The starting design was an antibody Fv set against the toxin RelE3 from an unclassified Methanothrix, represented by a sequence that may be one domain of the protein. All structures and binding changes described here were predicted by computation, and none was observed in an experiment.

Target: MVFTLELSRTAQKALNKLPANAVKRIWAHLEEIKNDPYRPRPLADIVPVEGSDITYRLRIGRLRVEYEVHENNDSIKISKIFRKKRSSDYR

Starting design: VH: QVQLQQSDAELVKPGASVKISCKASGYDFTDYAMHWAKQKPEQGLEWIGYINTLKGTAKYNEKFKGKATLTADKSSSTAYMQLNSLTSEDSAVYFCKRSAYFHWGQGTTLTVSS VL: DIQMTQSPASLSVSVGETVTITCRASENAYKWLAWYQQKQGKSPQLLVYAVSSLADGVPSRFSGSGSGTQYSLKINSLQSEDFGSYYCQHKDGRLLTFGGGTRLEIK

Modelled complex:
Amino acid sequence: MVFTLELSRTAQKALNKLPANAVKRIWAHLEEIKNDPYRPRPLADIVPVEGSDITYRLRIGRLRVEYEVHENNDSIKISKIFRKKRSSDYR
Amino acid sequence: QVQLQQSDAELVKPGASVKISCKASGYDFTDYAMHWAKQKPEQGLEWIGYINTLKGTAKYNEKFKGKATLTADKSSSTAYMQLNSLTSEDSAVYFCKRSAYFHWGQGTTLTVSS
Amino acid sequence: DIQMTQSPASLSVSVGETVTITCRASENAYKWLAWYQQKQGKSPQLLVYAVSSLADGVPSRFSGSGSGTQYSLKINSLQSEDFGSYYCQHKDGRLLTFGGGTRLEIK
């Protein structure tokens, strides 16, 4: 089953602030999760978000994409996109 | 509070059918699939299947195809499981469970006795 | 369909001991492995999800681990309230598979 994707307003704004190459990488992986939102892939790990039955985090290097899998609607809602900070970013 | 309230215990004769209910409250019923599981006395849990509570479509463990029929009533926020052609092997506690992890009904005991 | 083989089937131990229960999957289960505790006459209660994440209110003496096809639930310093049955569960999208269970009894 192929899921439909939609972006929240917050996720769209975050995506618009990212460099073009990061956006391209994110979209490539999003096309993969449309086919199977649960299975990790090379260079793209997937973990459940604590406390939620339906929220997952896709990990692409330092990029993080949180999404909700609405199984009853066959849809995936991209809720957040952010970059994980390094310890060097806290100077 | 998420609650899943199942119907009362049933005592039935072999060959009959029974319909067990699972009434949901504390969330939007159509947002989550409803799963069902069987537990025979002093035995483990078996997954029966799930019902898509929005679309009304079900999927079954192959072992339970033809035995169990899953339905849902959106207006009453209630999922149902019908078990047909009952035998003593169907005597068990049956649970409804909301996907994915957290919420279970209290169980409904079915006793099939001649 | 993935098969889950849980061991041991039963275990008799004393309060204060450390117990490890294992669940072996017929194929890679990834992060979609949970553990439940069930007291007699009650519904299962979630202990661990996503292999190692403790559910709210679960004591830190419980821990989950594993990867690939091998997963474990460890209970350090058993308490009297820990006796009961334990089940692993795999989730493959909307499909669920339970392990056969482990009955943990007081010695």
């Amino acid at each position: 089953m192929v899921f439909t994707l939609e972006l929240s307003r917050t996720a769209q704004k975050a995506l618009n602030k990212l460099p073009a190459n990061a956006v391209k990488r994110i979209w490539a992986h999003l096309e993969e999760i449309k086919n199977d939102p649960y299975r990790p892939r090379p260079l793209a790990d997937i973990v459940p978000v604590e406390g939620s039955d339906i929220t997952y985090r896709l990990r692409i290097g330092r990029l993080r994409v949180e999404y909700e899998v609405h199984e009853n609607n066959d849809s995936i809602k991209i809720s957040k996109i952010f970059r994980k900070k390094r310890s060097s970013d806290y100077r | 509070q998420v609650q899943l309230q199942q119907s009362d215990a049933e005592l039935v004769k072999p060959g009959a059918s029974v319909k067990i209910s699972c009434k949901a409250s504390g969330y939007d019923f159509t947002d989550y699939a409803m799963h069902w599981a069987k537990q025979k006395p002093e035995q483990g849990l078996e997954w029966i299947g799930y019902i898509n509570t929005l679309k009304g479509t079900a999927k079954y463990n192959e072992k339970f195809k033809g035995k169990a029929t899953l339905t849902a009533d959106k207006s009453s926020s209630t999922a149902y499981m019908q078990l047909n052609s009952l035998t003593s092997e169907d005597s068990a506690v049956y649970f409804c469970k909301r996907s994915a992890y957290f919420h279970w009904g209290q169980g409904t005991t079915l006793t099939v006795s001649s | 369909d993935i098969q889950m083989t849980q061991s041991p089937a039963s275990l008799s131990v004393s309060v204060g001991e450390t117990v490890t229960i294992t669940c072996r999957a017929s194929e890679n289960a990834y992060k979609w492995l949970a553990w439940y505790q069930q007291k007699q006459g009650k519904s299962p209660q979630l202990l661990v999800y996503a292999v190692s994440s403790l559910a709210d209110g679960v004591p830190s003496r419980f821990s989950g681990s594993g990867s690939g096809t091998q997963y474990s639930l460890k209970i350090n310093s058993l308490q009297s309230e820990d006796f009961g049955s334990y089940y692993c569960q795999h989730k493959d999208g909307r499909l669920l598979t339970f392990g056969g269970g482990t009955r943990l009894e007081i010695k």

Numbering runs sequentially along each chain, and binder residues carry the label VH or VL. At the outset, VH CDR-H1 and CDR-H2 converged on the target's Asn72, while CDR-H3 gathered around its Asp53. VL CDR-L1 and CDR-L2 covered target residues from Tyr38 to Pro48. Salt bridges joined VH Lys55 and Arg98 and VL Lys91 and Arg94 to an acidic group on the target, made up of Asp53, Glu71 and Asp74.

## Variant 1: VH position 33

Swapping VH Ala33 to Leu, in CDR-H1, was predicted to strengthen binding. Alanine had only grazed the target's Asn72, whereas leucine packed against both Glu71 and Asn72, probably filling space that a methyl group could not. VH Leu54 also reached the target's Asn73, and VL Arg94 its Phe3. This variant became the working design.

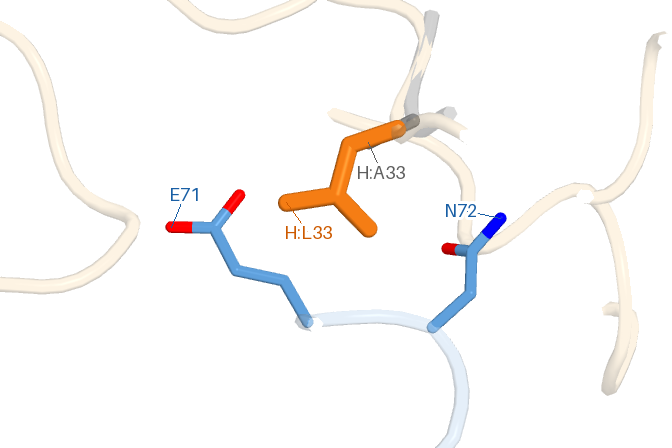
VH Ala33 to Leu beside Glu71 and Asn72, with the old side chain in gray, the new one in orange and target residues in blue. These views use one predicted model apiece and draw its polar contacts as dashes; the text goes by what most predictions agree on, which may be fewer bonds.

## Variant 2: VL position 30

VL Tyr30 to Trp, in CDR-L1, came out level in the prediction. Either ring rested on the target's Pro40, so the larger indole apparently had nothing further to offer. Tyrosine stayed.

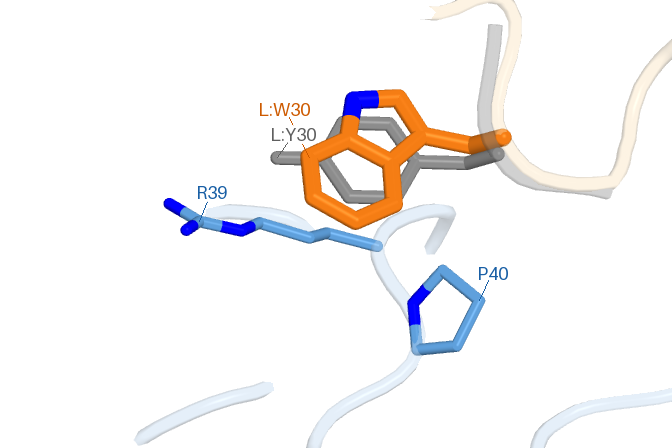
VL Tyr30 to Trp, with the target's Arg39 and Pro40.

## Variant 3: VL position 53

With VL Ser53 changed to Tyr in CDR-L2, the variant outperformed the working design in silico. Serine had made no lasting contact, but tyrosine lay against the target's Pro48, which VL Trp32 ceased to touch. Aromatic rings pack well on proline, and this pairing plausibly explained the gain. The swap was carried forward.

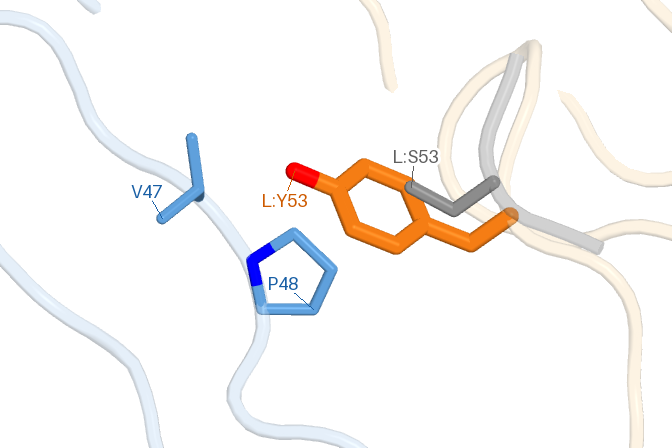
VL Ser53 to Tyr, with the target's Val47 and Pro48.

## Variant 4: VL position 91

VL Lys91 to Arg, in CDR-L3, was computed to be unfavorable. Both residues packed on the target's Tyr38, but arginine traded the salt bridge with Glu71 for a hydrogen bond to Tyr56. Keeping the positive charge seemed insufficient unless it met the carboxylate, and lysine was retained.

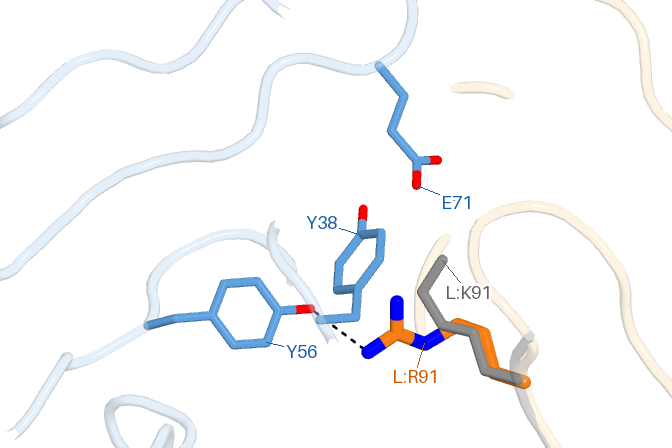
VL Lys91 to Arg, with the target's Tyr38, Tyr56 and Glu71.

## Variant 5: VH positions 32 and 52, VL position 91

Combining VH Tyr32 to His, VH Asn52 to Tyr and VL Lys91 to Ile put the variant far behind in the prediction. The original residues had supplied packing on the target's Ile54 and Tyr38, hydrogen bonds to Asn72 and a salt bridge to Glu71. The new complex could not be placed reliably, so neither its contacts nor each swap's share of the loss could be judged. All three were dropped.

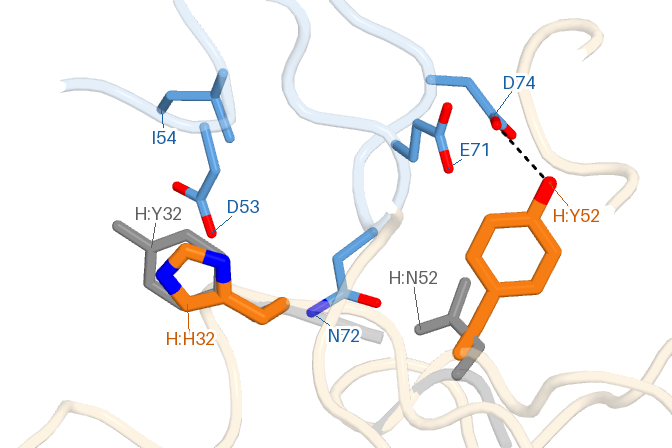
VH Asn52 to Tyr and VH Tyr32 to His, with the target's Asp53, Ile54, Glu71, Asn72 and Asp74.

## Variant 6: VH position 102

VH Phe102 to Trp, in CDR-H3, left predicted binding essentially unchanged. Phenylalanine already covered the target's Ser52 and Asp53, and tryptophan extended this to Gly51. The extra reach along the loop seemed to count for little, and phenylalanine remained.

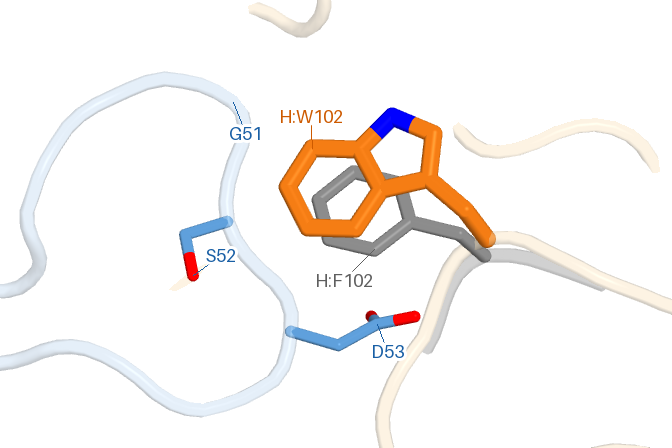
VH Phe102 to Trp, with the target's Gly51, Ser52 and Asp53.

## Variant 7: VH position 52

Replacing VH Asn52 with Thr, in CDR-H2, was predicted to weaken binding. Asparagine had packed on the target's Asn72 and hydrogen-bonded to its backbone, while the shorter threonine scarcely reached it. VH Tyr32 and Leu54 also lost hold of Asn72, and new contacts to it from VH Leu33 and Thr53 apparently did not compensate. The swap was discarded.

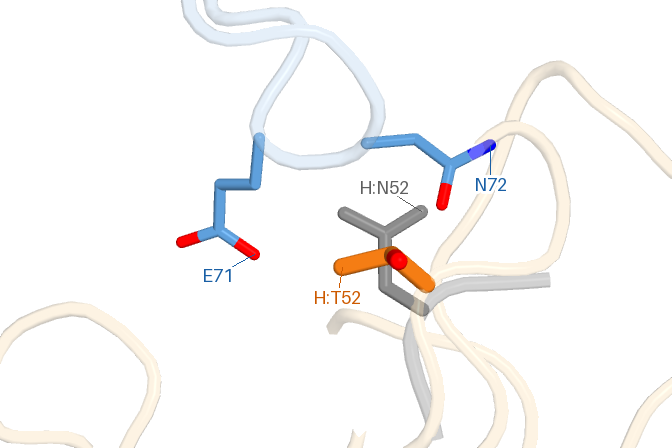
VH Asn52 to Thr, with the target's Glu71 and Asn72.

## Variant 8: VH position 52

VH Asn52 to Ile underperformed in silico. Isoleucine preserved packing on the target's Asn72, but its hydrocarbon side chain could not hydrogen-bond, and VH Tyr32 and Leu54 again lost their contacts there. Nonpolar bulk appeared to be a poor substitute for the amide, so asparagine stayed.

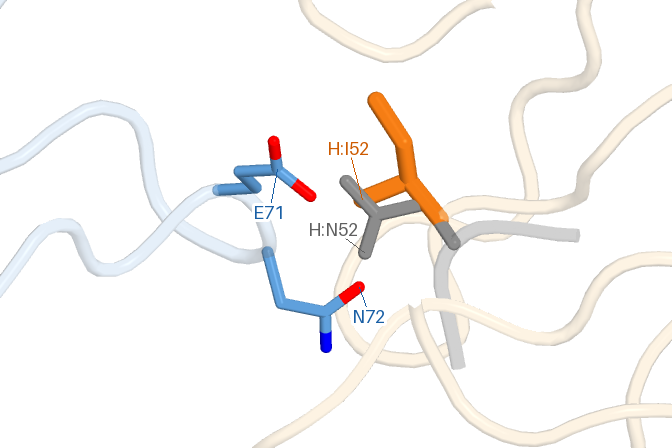
VH Asn52 to Ile, with the target's Glu71 and Asn72.

## Variant 9: VH positions 52 and 102, VL position 30

Together, VH Asn52 to Tyr, VH Phe102 to Asn and VL Tyr30 to Glu were computed to be strongly unfavorable. The swaps removed the amide at the target's Asn72 and the rings lying on its Ser52–Asp53 and Arg39–Pro40 segments. No trustworthy binding arrangement emerged, leaving the cause unresolved, and the working design stood.

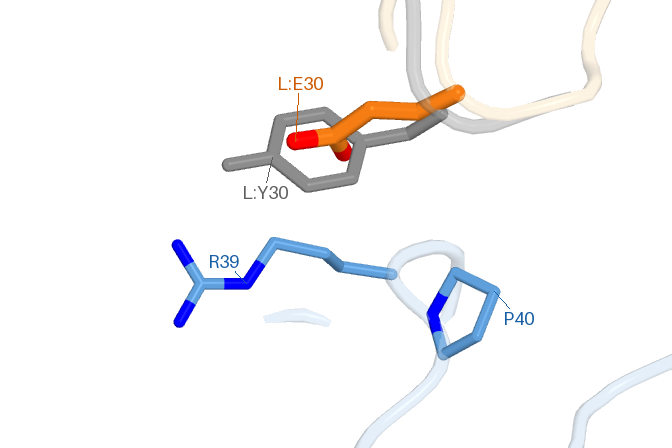
VL Tyr30 to Glu, with the target's Arg39 and Pro40.

## Variant 10: VH position 99, VL positions 56 and 94

A variant carrying VH Ser99 to Thr, VL Asp56 to Glu and VL Arg94 to Ser underperformed by a wide margin in silico. VL Arg94 had packed on the target's Met1, Phe3 and Glu71, bonded to the Glu71 backbone and formed a salt bridge with Asp74. Serine offered only a hydrogen bond to Glu71. VH Thr99 merely brushed the Asp53 on which Ser99 had packed, and neither acid at VL 56 engaged the target steadily. Losing the arginine was a plausible cause, though it was not tested alone. None of the swaps was kept.

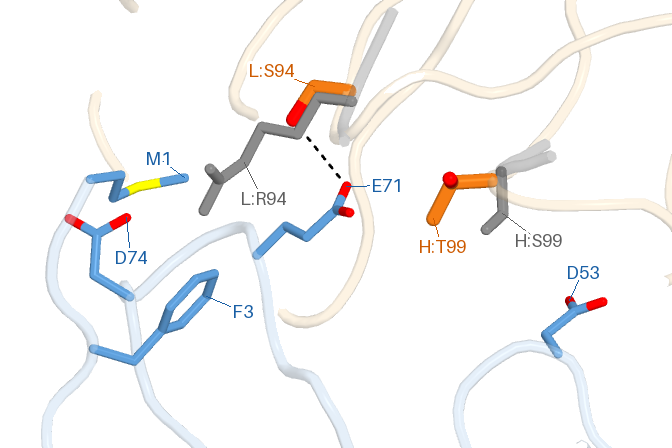
VL Arg94 to Ser and VH Ser99 to Thr, with the target's Met1, Phe3, Asp53, Glu71 and Asp74.

## Variant 11: VH position 101

VH Tyr101 to Trp, in CDR-H3, was computed to be neutral. Tryptophan packed on the target's Asp53, which tyrosine had only skimmed, but a larger ring may have had little to gain beside a charged side chain. Tyrosine was retained.

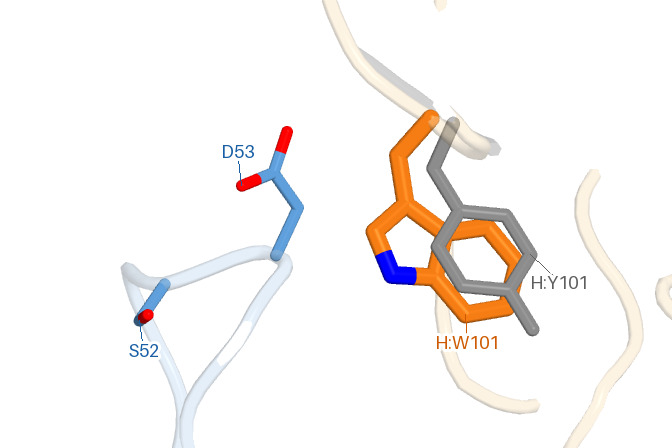
VH Tyr101 to Trp, with the target's Ser52 and Asp53.

## Variant 12: VH position 32

Changing VH Tyr32 to Met, in CDR-H1, neither strengthened nor weakened predicted binding. Methionine reproduced the packing on the target's Ile54, and the main chain still hydrogen-bonded to Asn72. The site therefore seemed not to require an aromatic ring, although the working design kept one.

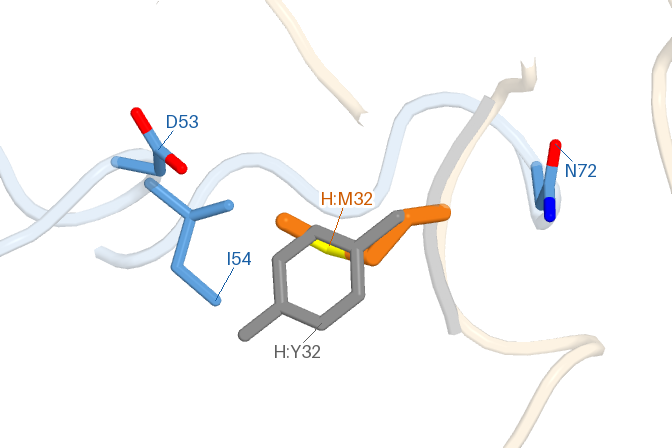
VH Tyr32 to Met, with the target's Asp53, Ile54 and Asn72.

## Variant 13: VL positions 31, 32 and 50

VL Lys31 to Arg, Trp32 to Asn and Ala50 to Phe together came out ahead in the prediction. VL Arg31 had no stable partner, whereas lysine had engaged the target's Pro40, Asp45 and Ile46. VL Asn32 gave up tryptophan's packing on Tyr38, Ile46 and Tyr56 but kept the hydrogen bond to the Tyr38 backbone. VL Phe50 spanned the target's Pro40 and Pro48, where alanine had met only Pro48.

Nearby, VL Asp92 gained a salt bridge with the target's Arg39, and VL Tyr53 reached its Glu50. The new packing and charge pairing may have outweighed the losses, but no single swap could be credited. All three entered the working design.

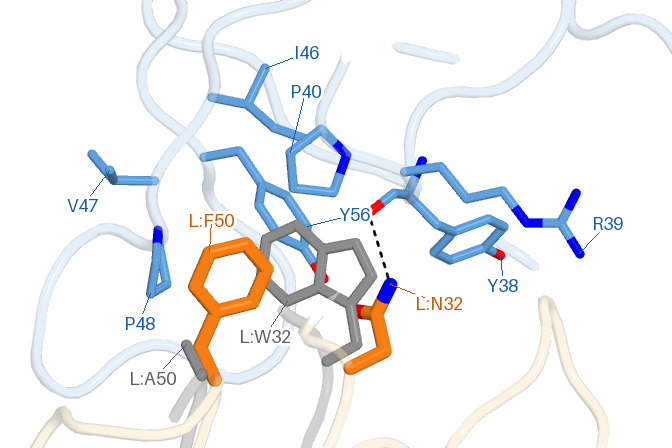
VL Trp32 to Asn and VL Ala50 to Phe, with the target's Tyr38, Arg39, Pro40, Ile46, Val47, Pro48 and Tyr56.

## Variant 14: VH position 30, VL positions 30 and 93

The combination of VH Thr30 to Tyr, VL Tyr30 to Glu and VL Gly93 to Met was predicted to weaken binding greatly. The first two preserved their contacts with the target's Asn72 and Arg39, respectively. VL Met93 pressed against its Phe3, Asp36, Pro37 and Tyr38, where glycine had made little contact. However, VL Asn32 and Tyr49 lost hydrogen bonds to the backbone of the target's Tyr38 and Gly51. The added bulk may have shifted VL, although the swaps could not be separated. The variant was set aside.

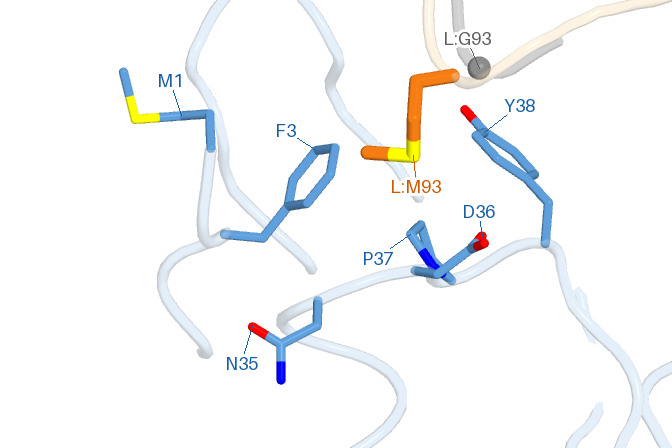
VL Gly93 to Met, with the target's Met1, Phe3, Asn35, Asp36, Pro37 and Tyr38.

## Variant 15: VH positions 32 and 102, VL position 93

With VH Tyr32 to Leu, VH Phe102 to Tyr and VL Gly93 to Val, the variant fell far behind in the prediction. VH Leu32 kept its predecessor's contacts. VH Tyr102, however, lost the packing along the target's Gly51–Asp53 loop, and the main-chain hydrogen bonds from VH 101 and 102 to Asp53 disappeared. VL Val93 reached the target's Phe3, while VL Asp92 came near the like-charged Asp36. A loosened CDR-H3 and charge repulsion could both have contributed, and the swaps were not adopted.

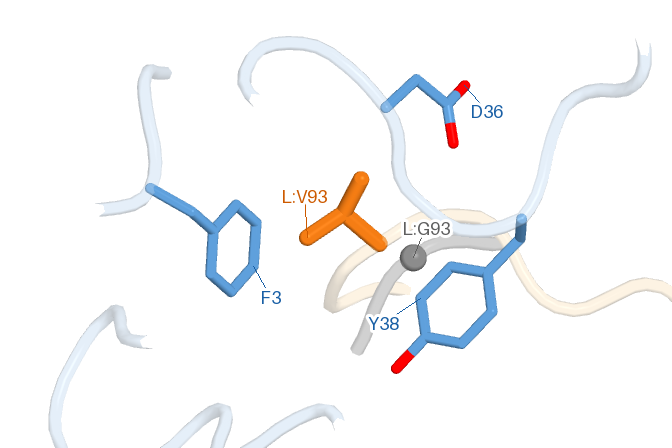
VL Gly93 to Val, with the target's Phe3, Asp36 and Tyr38.

## Variant 16: VH position 52

VH Asn52 to His was computed to be highly unfavorable. Histidine retained the packing and backbone hydrogen bond at the target's Asn72 and even added a bond, so its own contacts did not explain the result. As with threonine and isoleucine, VH Tyr32 and Leu54 lost their contacts with Asn72. Asparagine, which was kept, may have been the only residue tried that fitted without disturbing its neighbors.

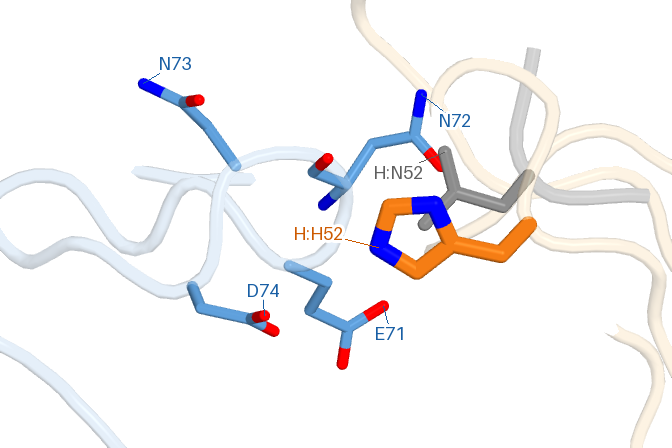
VH Asn52 to His, with the target's Glu71, Asn72, Asn73 and Asp74.

## The final design and what the target favors

The best design overall was variant 13, which carried VH Ala33 to Leu and VL Lys31 to Arg, Trp32 to Asn, Ala50 to Phe and Ser53 to Tyr. It far outperformed the starting design in silico, and its interface was modelled with confidence.

Final design: VH: QVQLQQSDAELVKPGASVKISCKASGYDFTDYLMHWAKQKPEQGLEWIGYINTLKGTAKYNEKFKGKATLTADKSSSTAYMQLNSLTSEDSAVYFCKRSAYFHWGQGTTLTVSS VL: DIQMTQSPASLSVSVGETVTITCRASENAYRNLAWYQQKQGKSPQLLVYFVSYLADGVPSRFSGSGSGTQYSLKINSLQSEDFGSYYCQHKDGRLLTFGGGTRLEIK

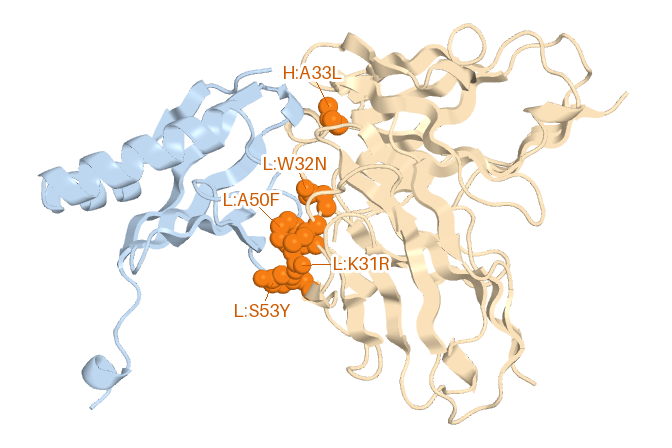
The whole final complex, with the target in pale blue, the binder in pale orange and side chains that differ from the start as orange spheres.

The predictions favored a closely fitted surround for the target's Glu71 and Asn72, with asparagine at VH 52, leucine at VH 33 and support from VH Thr30, Thr53 and Leu54. Tyrosine or methionine served at VH 32, against the target's Ile54. The target's acidic residues were paired with positive side chains: Glu71 with VL Lys91, Asp74 with VL Arg94 and VH Lys55, and Asp53 with VH Arg98. Asp53 also took main-chain hydrogen bonds from CDR-H3, with phenylalanine or tryptophan at VH 102 covering its loop.

On the target's Pro40 and Pro48, the predictions favored aromatic rings. Tyrosine at VL 53 helped on its own, while phenylalanine at VL 50 was tested only alongside Arg31 and Asn32. Enlarging existing rings to tryptophan at VL 30, VH 101 or VH 102 brought no computed gain.

The clearest changes to avoid were replacing VH Asn52 and exchanging VL Lys91 for arginine. Removing VL Arg94, enlarging VL Gly93, placing glutamate at VL 30 and putting asparagine or tyrosine at VH 102 also accompanied large predicted losses, but only in combination with other swaps, so the case against each remained less certain.